User: The target is the bacterial ribosome assembly RNA-binding protein YhbY: MSEHTDLSGKQRRHLRSLAYGLKPTVSVGRQGLSQPVLASIQDAYNTAELVKIRLERAWEIDRKEAAAQLADATDSHLIQVLGRTVLLYRPDPDEPAIQLP

The starting design is a 94-residue minibinder: SPLAEAIVLYRKLVPEKERRKLSFKAKTTIVIIILGAIEVKHAIKDKKEAGKEIVKVIEELEEKAKKSGLSKKDLDKVLGVGEKLKKKYRKNIQ

Co-folded model of the target and the binder:
Amino acid sequence: MSEHTDLSGKQRRHLRSLAYGLKPTVSVGRQGLSQPVLASIQDAYNTAELVKIRLERAWEIDRKEAAAQLADATDSHLIQVLGRTVLLYRPDPDEPAIQLP
Amino acid sequence: SPLAEAIVLYRKLVPEKERRKLSFKAKTTIVIIILGAIEVKHAIKDKKEAGKEIVKVIEELEEKAKKSGLSKKDLDKVLGVGEKLKKKYRKNIQ
Repeated sequence: MSEHTDLSGKQRRHLRSLAYGLKPTVSVGRQGLSQPVLASIQDAYNTAELVKIRLERAWEIDRKEAAAQLADATDSHLIQVLGRTVLLYRPDPDEPAIQLP
Repeated sequence: SPLAEAIVLYRKLVPEKERRKLSFKAKTTIVIIILGAIEVKHAIKDKKEAGKEIVKVIEELEEKAKKSGLSKKDLDKVLGVGEKLKKKYRKNIQ
């Protein structure tokens, strides 16, 4: 079976704790998940394993649906949807920077 | 939607066996290239003009991928997909 390893509740809480002070580095506006937006998320992952994304009101979509699309398109774990903020996690499978409990 | 179309084409161009061998970065890079092409295809009605702009966008995204820190194996796969797409759309220019 070739599936992502699911994260435990403890691991998810740890990731949310690490992300508490992070600011969004990517915003998704009226166009939704366009090529420039996906490229921006990819660029954010170049220097981090946690990416916080702001959902602008102009993107008229349910916030949980938006989060699911973001996670699926970027091959990421969806960690949190809090207000108009989405937290994604995508570690290097061989050399993760964040140590999970 | 353009993203849904891109995911379908991605899975067609990169079979599951090959996807399992790619880094997450490589997989997302391929989706980015495909989505860029589809977005241009939808924005330009004239088939010849669309073909020219699609090839141009793919080439721009490929140049970005070359600078993105992908392994040689992953980059070769990314560029292979890009070439398949460019070959398809170059036919529209004729």

Where do they meet?

Advisor: The binder's third helix lies along a target helix bearing Gln35, Leu38, Ala39 and Gln42, and reaches the target's loop residues Asp75 and Arg90. From the binder's first helix, Leu3 rests against target Leu33 and Ala73. Every structure and binding outcome here is computed rather than measured. Each trial is compared with the parent, the best design so far.

User: Do Phe24→Tyr, Thr28→Arg and Thr29→Asn together reduce the binder's hold?

Advisor: Yes, the predicted hold is greatly reduced. In the parent's third helix, Phe24 touches target His4, Asp75 and Arg90, while Thr28 and Thr29 hydrogen-bond to target Arg90 and Gln42, respectively. Longer side chains may not fit, but the variant has no reliable pose, and no single replacement can be blamed.

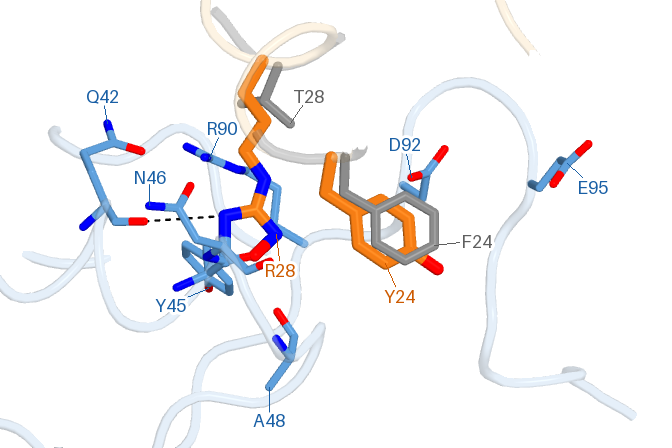
Thr28→Arg and Phe24→Tyr near target Gln42 and Arg90, with the old binder overlaid on the new pose, old side chains gray, new ones orange and target residues blue. Only one of the repeated predictions is pictured each time, with dashes for its possible hydrogen bonds; some don't hold up in repeat predictions, and the text doesn't count them.

User: Is Leu35→Phe predicted to strengthen or weaken binding?

Advisor: It is predicted to strengthen it greatly, and this becomes the parent. The third-helix leucine touches target Ser34, Gln35 and Leu38; the ring also reaches Leu33, perhaps burying more nonpolar surface. The binder's first helix gains contacts with target Gln69 and Asp72, although binder Lys25 loses its hydrogen bonds to target Gln42 and Asn46.

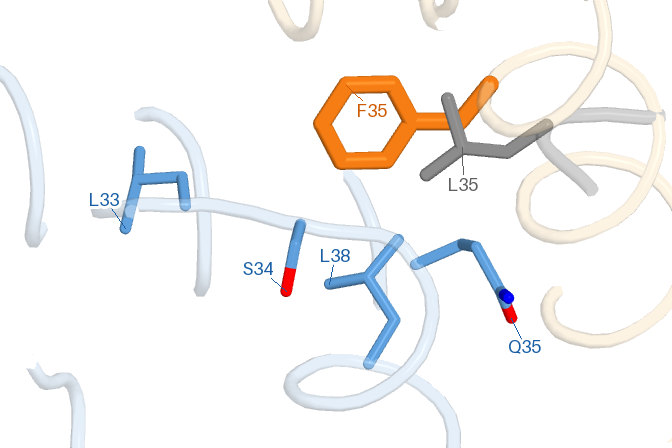
Leu35→Phe beside target Leu33, Ser34, Gln35 and Leu38.

User: Does binding survive Leu3→His and Ile7→Tyr intact?

Advisor: No, predicted binding weakens sharply. Both first-helix residues originally touch target Gln69 and Ala73, with Leu3 also meeting target Leu33 and Ile7 target Asp72. Polar rings may suit this partly nonpolar patch poorly, though the variant cannot be placed with confidence.

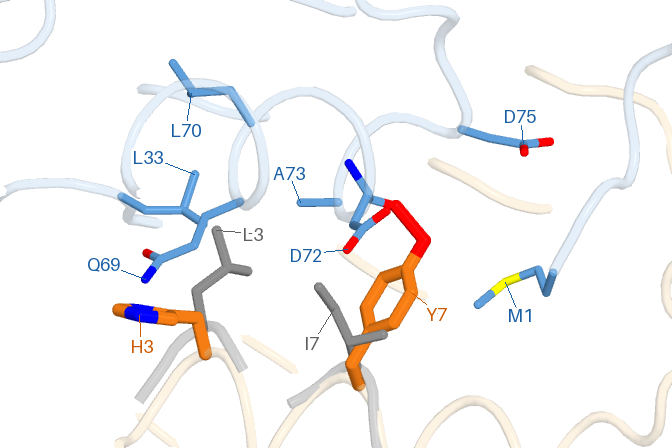
Leu3→His and Ile7→Tyr near target Leu33, Gln69, Asp72 and Ala73.

User: What would you anticipate from Leu3→Ile with Ile7→Thr?

Advisor: A large decline in predicted binding. No dependable pose shows what becomes of the contacts around target Ala73. Isoleucine branches closer to the backbone than leucine, and threonine offers less nonpolar surface than isoleucine, so either might loosen that packing.

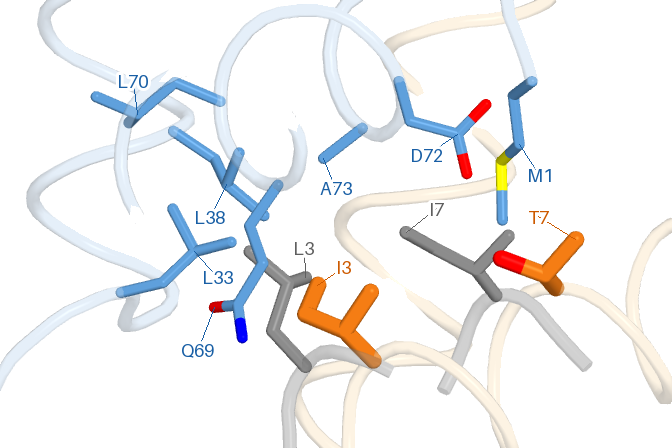
Leu3→Ile and Ile7→Thr near target Leu33, Gln69, Asp72 and Ala73.

User: Do Ser1→Thr and Ile32→Phe loosen the hold?

Advisor: Yes, the modelled hold is far weaker. In the parent, the terminal Ser1 hydrogen-bonds to target Gln69, and third-helix Ile32 nestles against target Gln35, Leu38 and Ala39. A rigid ring could crowd that spot, but the new pose is uncertain and neither replacement is isolated.

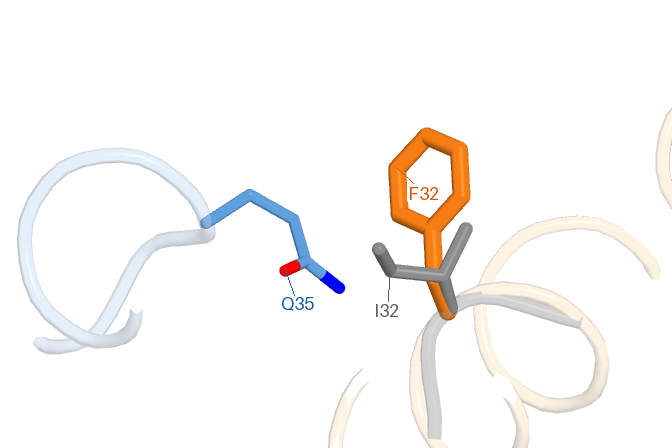
Ile32→Phe near target Gln35, with the old binder overlaid on the new pose.

User: Are Ile7→Leu and Arg20→Ala predicted to strengthen or weaken binding?

Advisor: They are predicted to strengthen it, and both carry forward. Binder Leu7 keeps isoleucine's contacts with target Asp72 and Ala73 but leaves Gln69. Position 20, in the binder's second helix, makes no lasting target contact before or after. The contacts do not explain the gain.

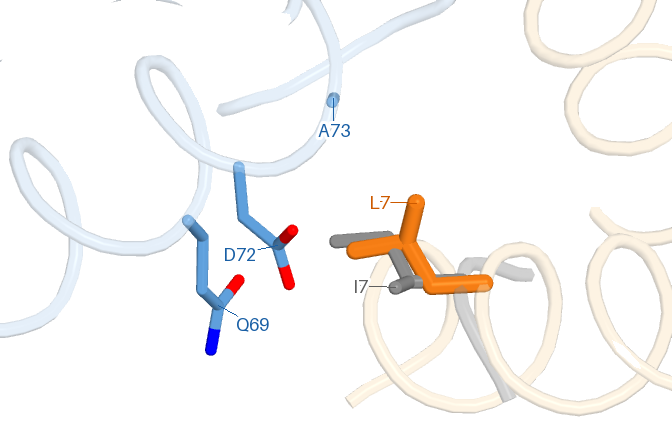
Ile7→Leu beside target Gln69, Asp72 and Ala73.

User: Does binding come through Phe24→Trp intact?

Advisor: No, it is predicted to weaken greatly. The parent's phenylalanine lies against target Asp75, Arg90 and Pro93, and tryptophan keeps only the first two. Binder Thr28 and Val31 gain packing, yet that does not compensate. The larger ring may sit awkwardly among these charged loop residues.

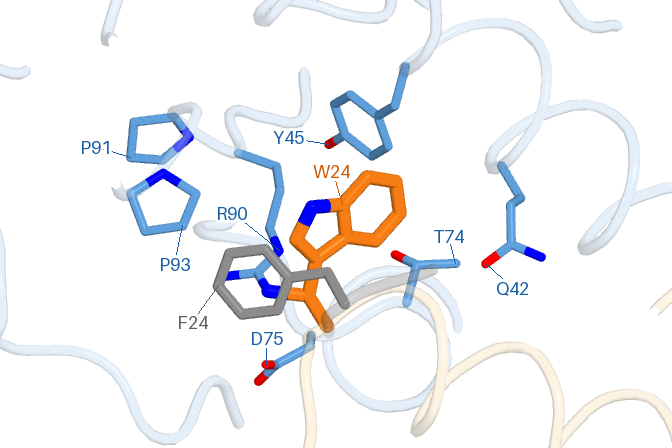
Phe24→Trp near target Asp75, Arg90 and Pro93.

User: What would you expect from combining Phe24→Ser, Phe35→Leu and Leu61→Ile?

Advisor: An improvement in predicted binding, so all three enter the parent. Binder Ser24 gives up target Pro93 but hydrogen-bonds to Asp75, a natural partner for a hydroxyl. Binder Leu35 loses the ring's contact with target Leu33, while fourth-helix Ile61 touches target Gln35 as leucine does. Elsewhere, the third helix gains contacts with target Gln42 and Asp75, and binder Ser1 loses its hydrogen bond. Serine is a plausible contributor, but the credit belongs to the group.

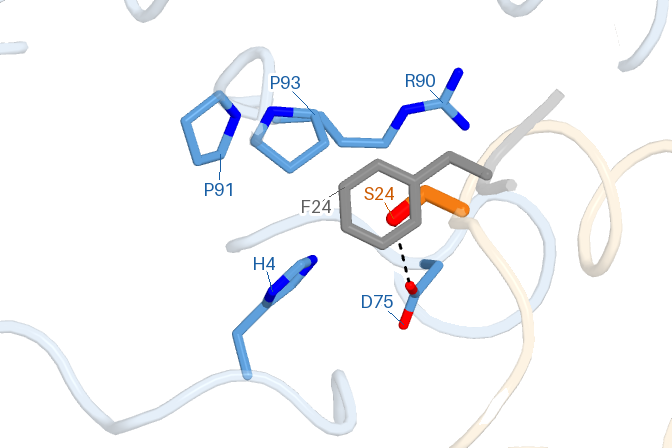
Phe24→Ser near target His4, Asp75, Arg90 and Pro93.

User: Does Leu3→Gln reduce the hold?

Advisor: Yes, the computed hold is reduced. Glutamine still touches target Leu33 and hydrogen-bonds to the target backbone at Gln31 and Leu33, but loses leucine's contacts with Gln69 and Ala73. Binder Leu7, Lys25 and Val31 also lose packing. The new hydrogen bonds apparently do not repay those losses.

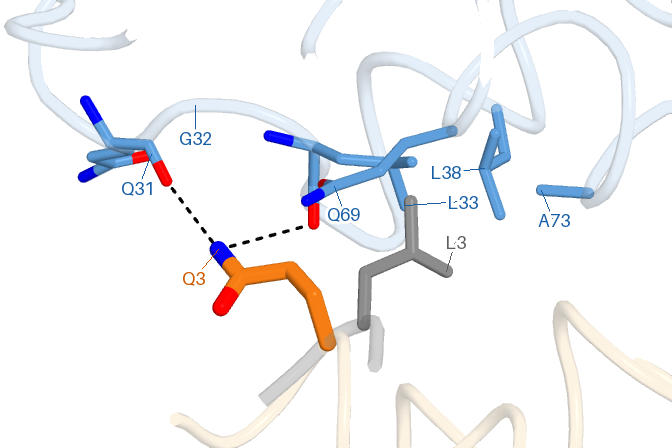
Leu3→Gln near target Gln31, Leu33, Gln69 and Ala73.

User: Is Glu39→Asp predicted to strengthen or weaken binding?

Advisor: Neither; predicted binding stays about the same, and the parent is kept. The shorter third-helix side chain stops resting against target Ser34 and Gln35 but retains the hydrogen bond to the Gln35 backbone. That bond may matter more than the packing.

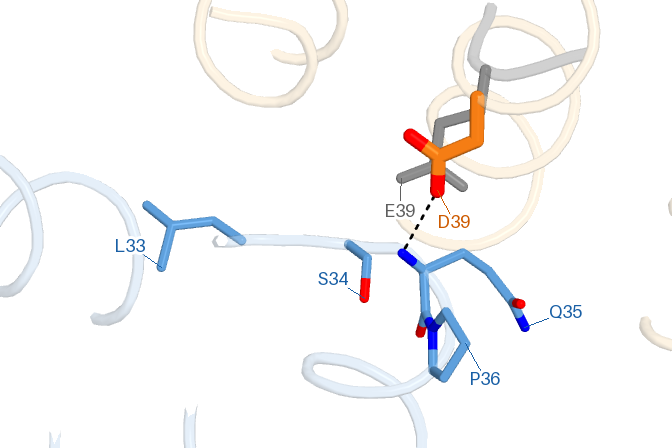
Glu39→Asp beside target Ser34, Gln35 and Pro36.

User: Does binding survive Ser1→Met, Thr29→Phe and Glu39→Ile?

Advisor: It is predicted to weaken severely. The parent's Ser1 only grazes target Gln69, but Thr29 and Glu39 hydrogen-bond to target Gln42 and the Gln35 backbone. Their nonpolar replacements cannot make those bonds, a possible cause, although no trustworthy pose emerges.

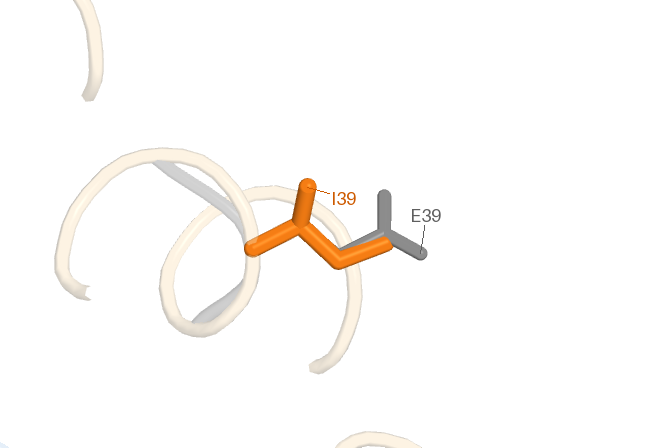
Glu39→Ile, with the old binder overlaid on the new pose and no target residue close enough to draw.

User: If you tried Ala4→Ile, what would you anticipate?

Advisor: Essentially no change in predicted binding, so alanine stays. This first-helix position goes from brushing target Gln69 to packing against it. Extra contact here seems to add little.

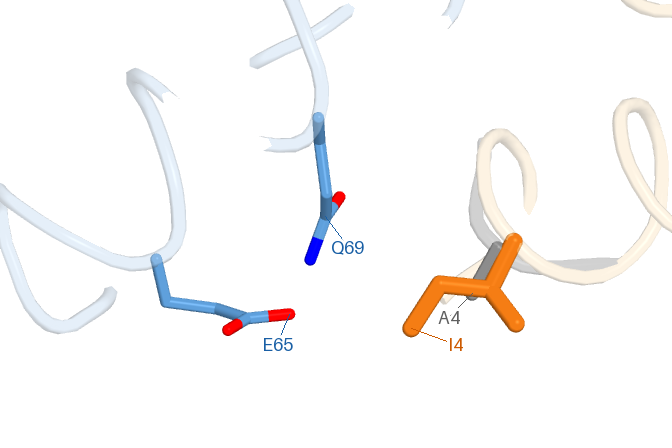
Ala4→Ile near target Glu65 and Gln69.

User: Do Val31→Tyr and Glu39→Thr reduce the binder's grip?

Advisor: Yes, the predicted grip is far weaker. Third-helix Val31 touches target Ala73; tyrosine also reaches Leu38, but binder Leu3 and Leu7 both lose target Ala73, suggesting that the ring displaces the first helix. Binder Thr39 meanwhile loses all steady target contact, including the backbone hydrogen bond. Either replacement could be responsible.

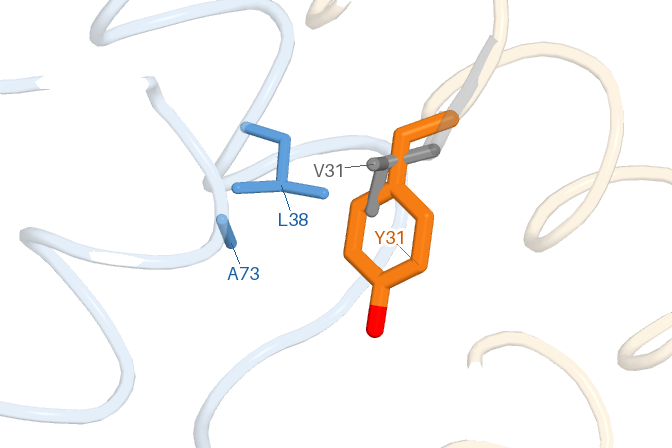
Val31→Tyr beside target Leu38 and Ala73.

User: Should Ile32→Met strengthen or weaken binding?

Advisor: Neither; computed binding is about the same, and isoleucine stays. Both side chains lie against target Gln35, Leu38 and Ala39. Flexible, nonpolar methionine can probably adapt to the same space.

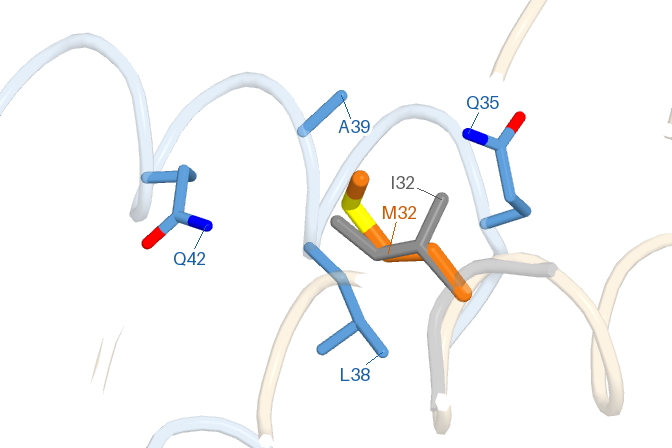
Ile32→Met beside target Gln35, Leu38, Ala39 and Gln42.

User: Is binding intact after Leu3→Lys, Ile32→Val and Lys64→Arg?

Advisor: No, modelled binding falls steeply. Lysine puts a charge where binder Leu3 meets target Leu33 and Ala73, and valine shortens the side chain facing target Leu38. Arginine keeps the charge that fourth-helix Lys64 uses to pair with target Asp43. Without a reliable pose, lost nonpolar packing is only a plausible explanation.

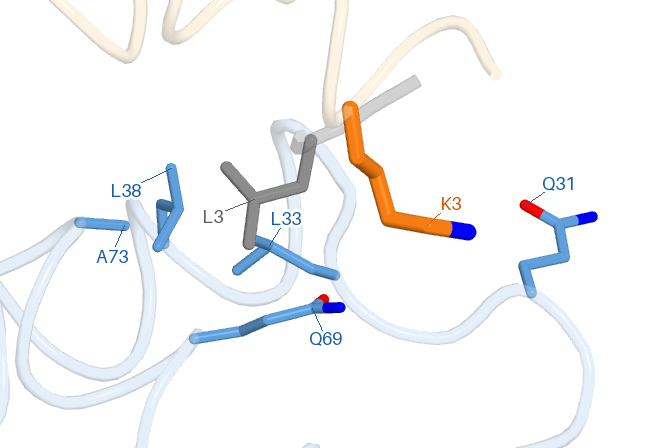
Leu3→Lys near target Leu33, Leu38, Gln69 and Ala73.

User: What outcome would you anticipate for Ser24→Phe with Thr29→Ala?

Advisor: A large predicted decline. Phenylalanine adds contacts with target His4 and Pro93 but forfeits serine's hydrogen bond to Asp75. Alanine merely skims target Gln42, where threonine makes a hydrogen bond. Binder Leu7 and Lys27 lose packing too. The missing bonds may matter, though their effects cannot be separated.

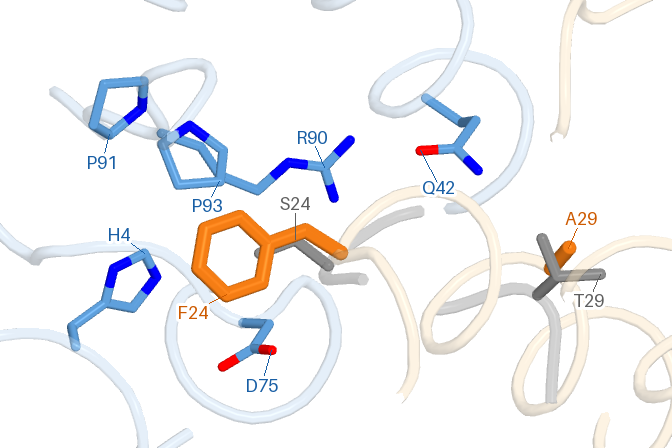
Ser24→Phe and Thr29→Ala near target His4, Gln42, Asp75 and Arg90.

User: Do Arg11→Lys and Glu39→Gln reduce the hold?

Advisor: No, the predicted hold is essentially unaffected, and the parent stays. First-helix Lys11 preserves arginine's salt bridge with target Asp72. Binder Gln39 loses packing against target Gln35 but still touches Ser34 and bonds to the Gln35 backbone, suggesting that a negative charge is unnecessary here.

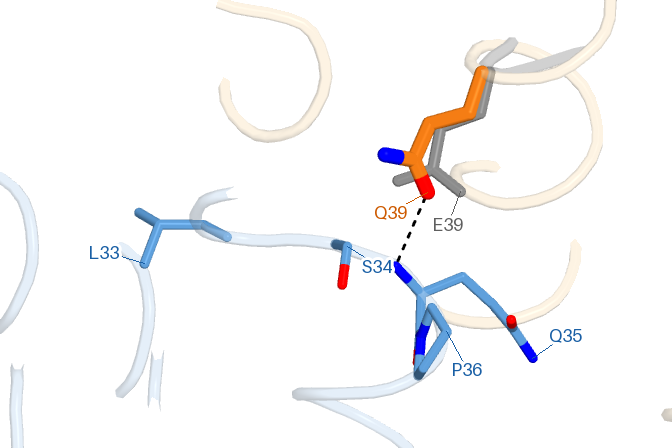
Glu39→Gln beside target Ser34, Gln35 and Pro36.

User: Which design ranks best overall?

Advisor: The one carrying Ile7→Leu, Arg20→Ala, Phe24→Ser and Leu61→Ile, with position 35 back at leucine. It is predicted to bind far better than the start, with a confidently modelled interface.

Its sequence is: SPLAEALVLYRKLVPEKERAKLSSKAKTTIVIIILGAIEVKHAIKDKKEAGKEIVKVIEEIEEKAKKSGLSKKDLDKVLGVGEKLKKKYRKNIQ

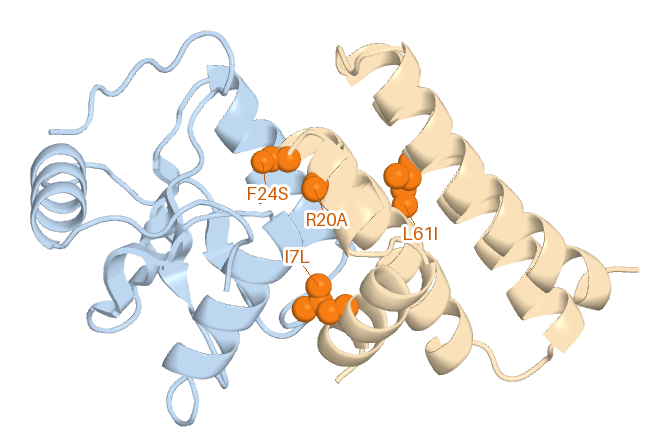
The whole final complex, with the target pale blue, the binder pale orange and side chains that differ from the start as orange spheres.

User: What does this target want from a binder?

Advisor: The predictions favor a nonpolar center: binder Leu3, Leu7 and Val31 around target Ala73, and isoleucine or methionine at binder position 32 against target Leu38 and Ala39. Binder position 35 also suits a hydrophobic side chain. Phenylalanine helps greatly as a lone replacement, although the best design has leucine.

Around that center, they favor polar partners: binder Ser24 for target Asp75, Thr28 for Arg90 and the Thr74 backbone, and Thr29 for Gln42. Glutamate, aspartate or glutamine at binder position 39 can bond to the target's Gln35 backbone. Modelled salt bridges join binder Arg11, Arg19, Lys27 and Lys64 to target Asp72, Glu3, Asp75 and Asp43, respectively.

The predictions disfavor glutamine at binder position 3 and tryptophan at 24. Less certainly, because those replacements come in groups, they also disfavor rings at 7, 31 and 32, other departures from Leu3, and side chains that give up the hydrogen bonds at 29 and 39.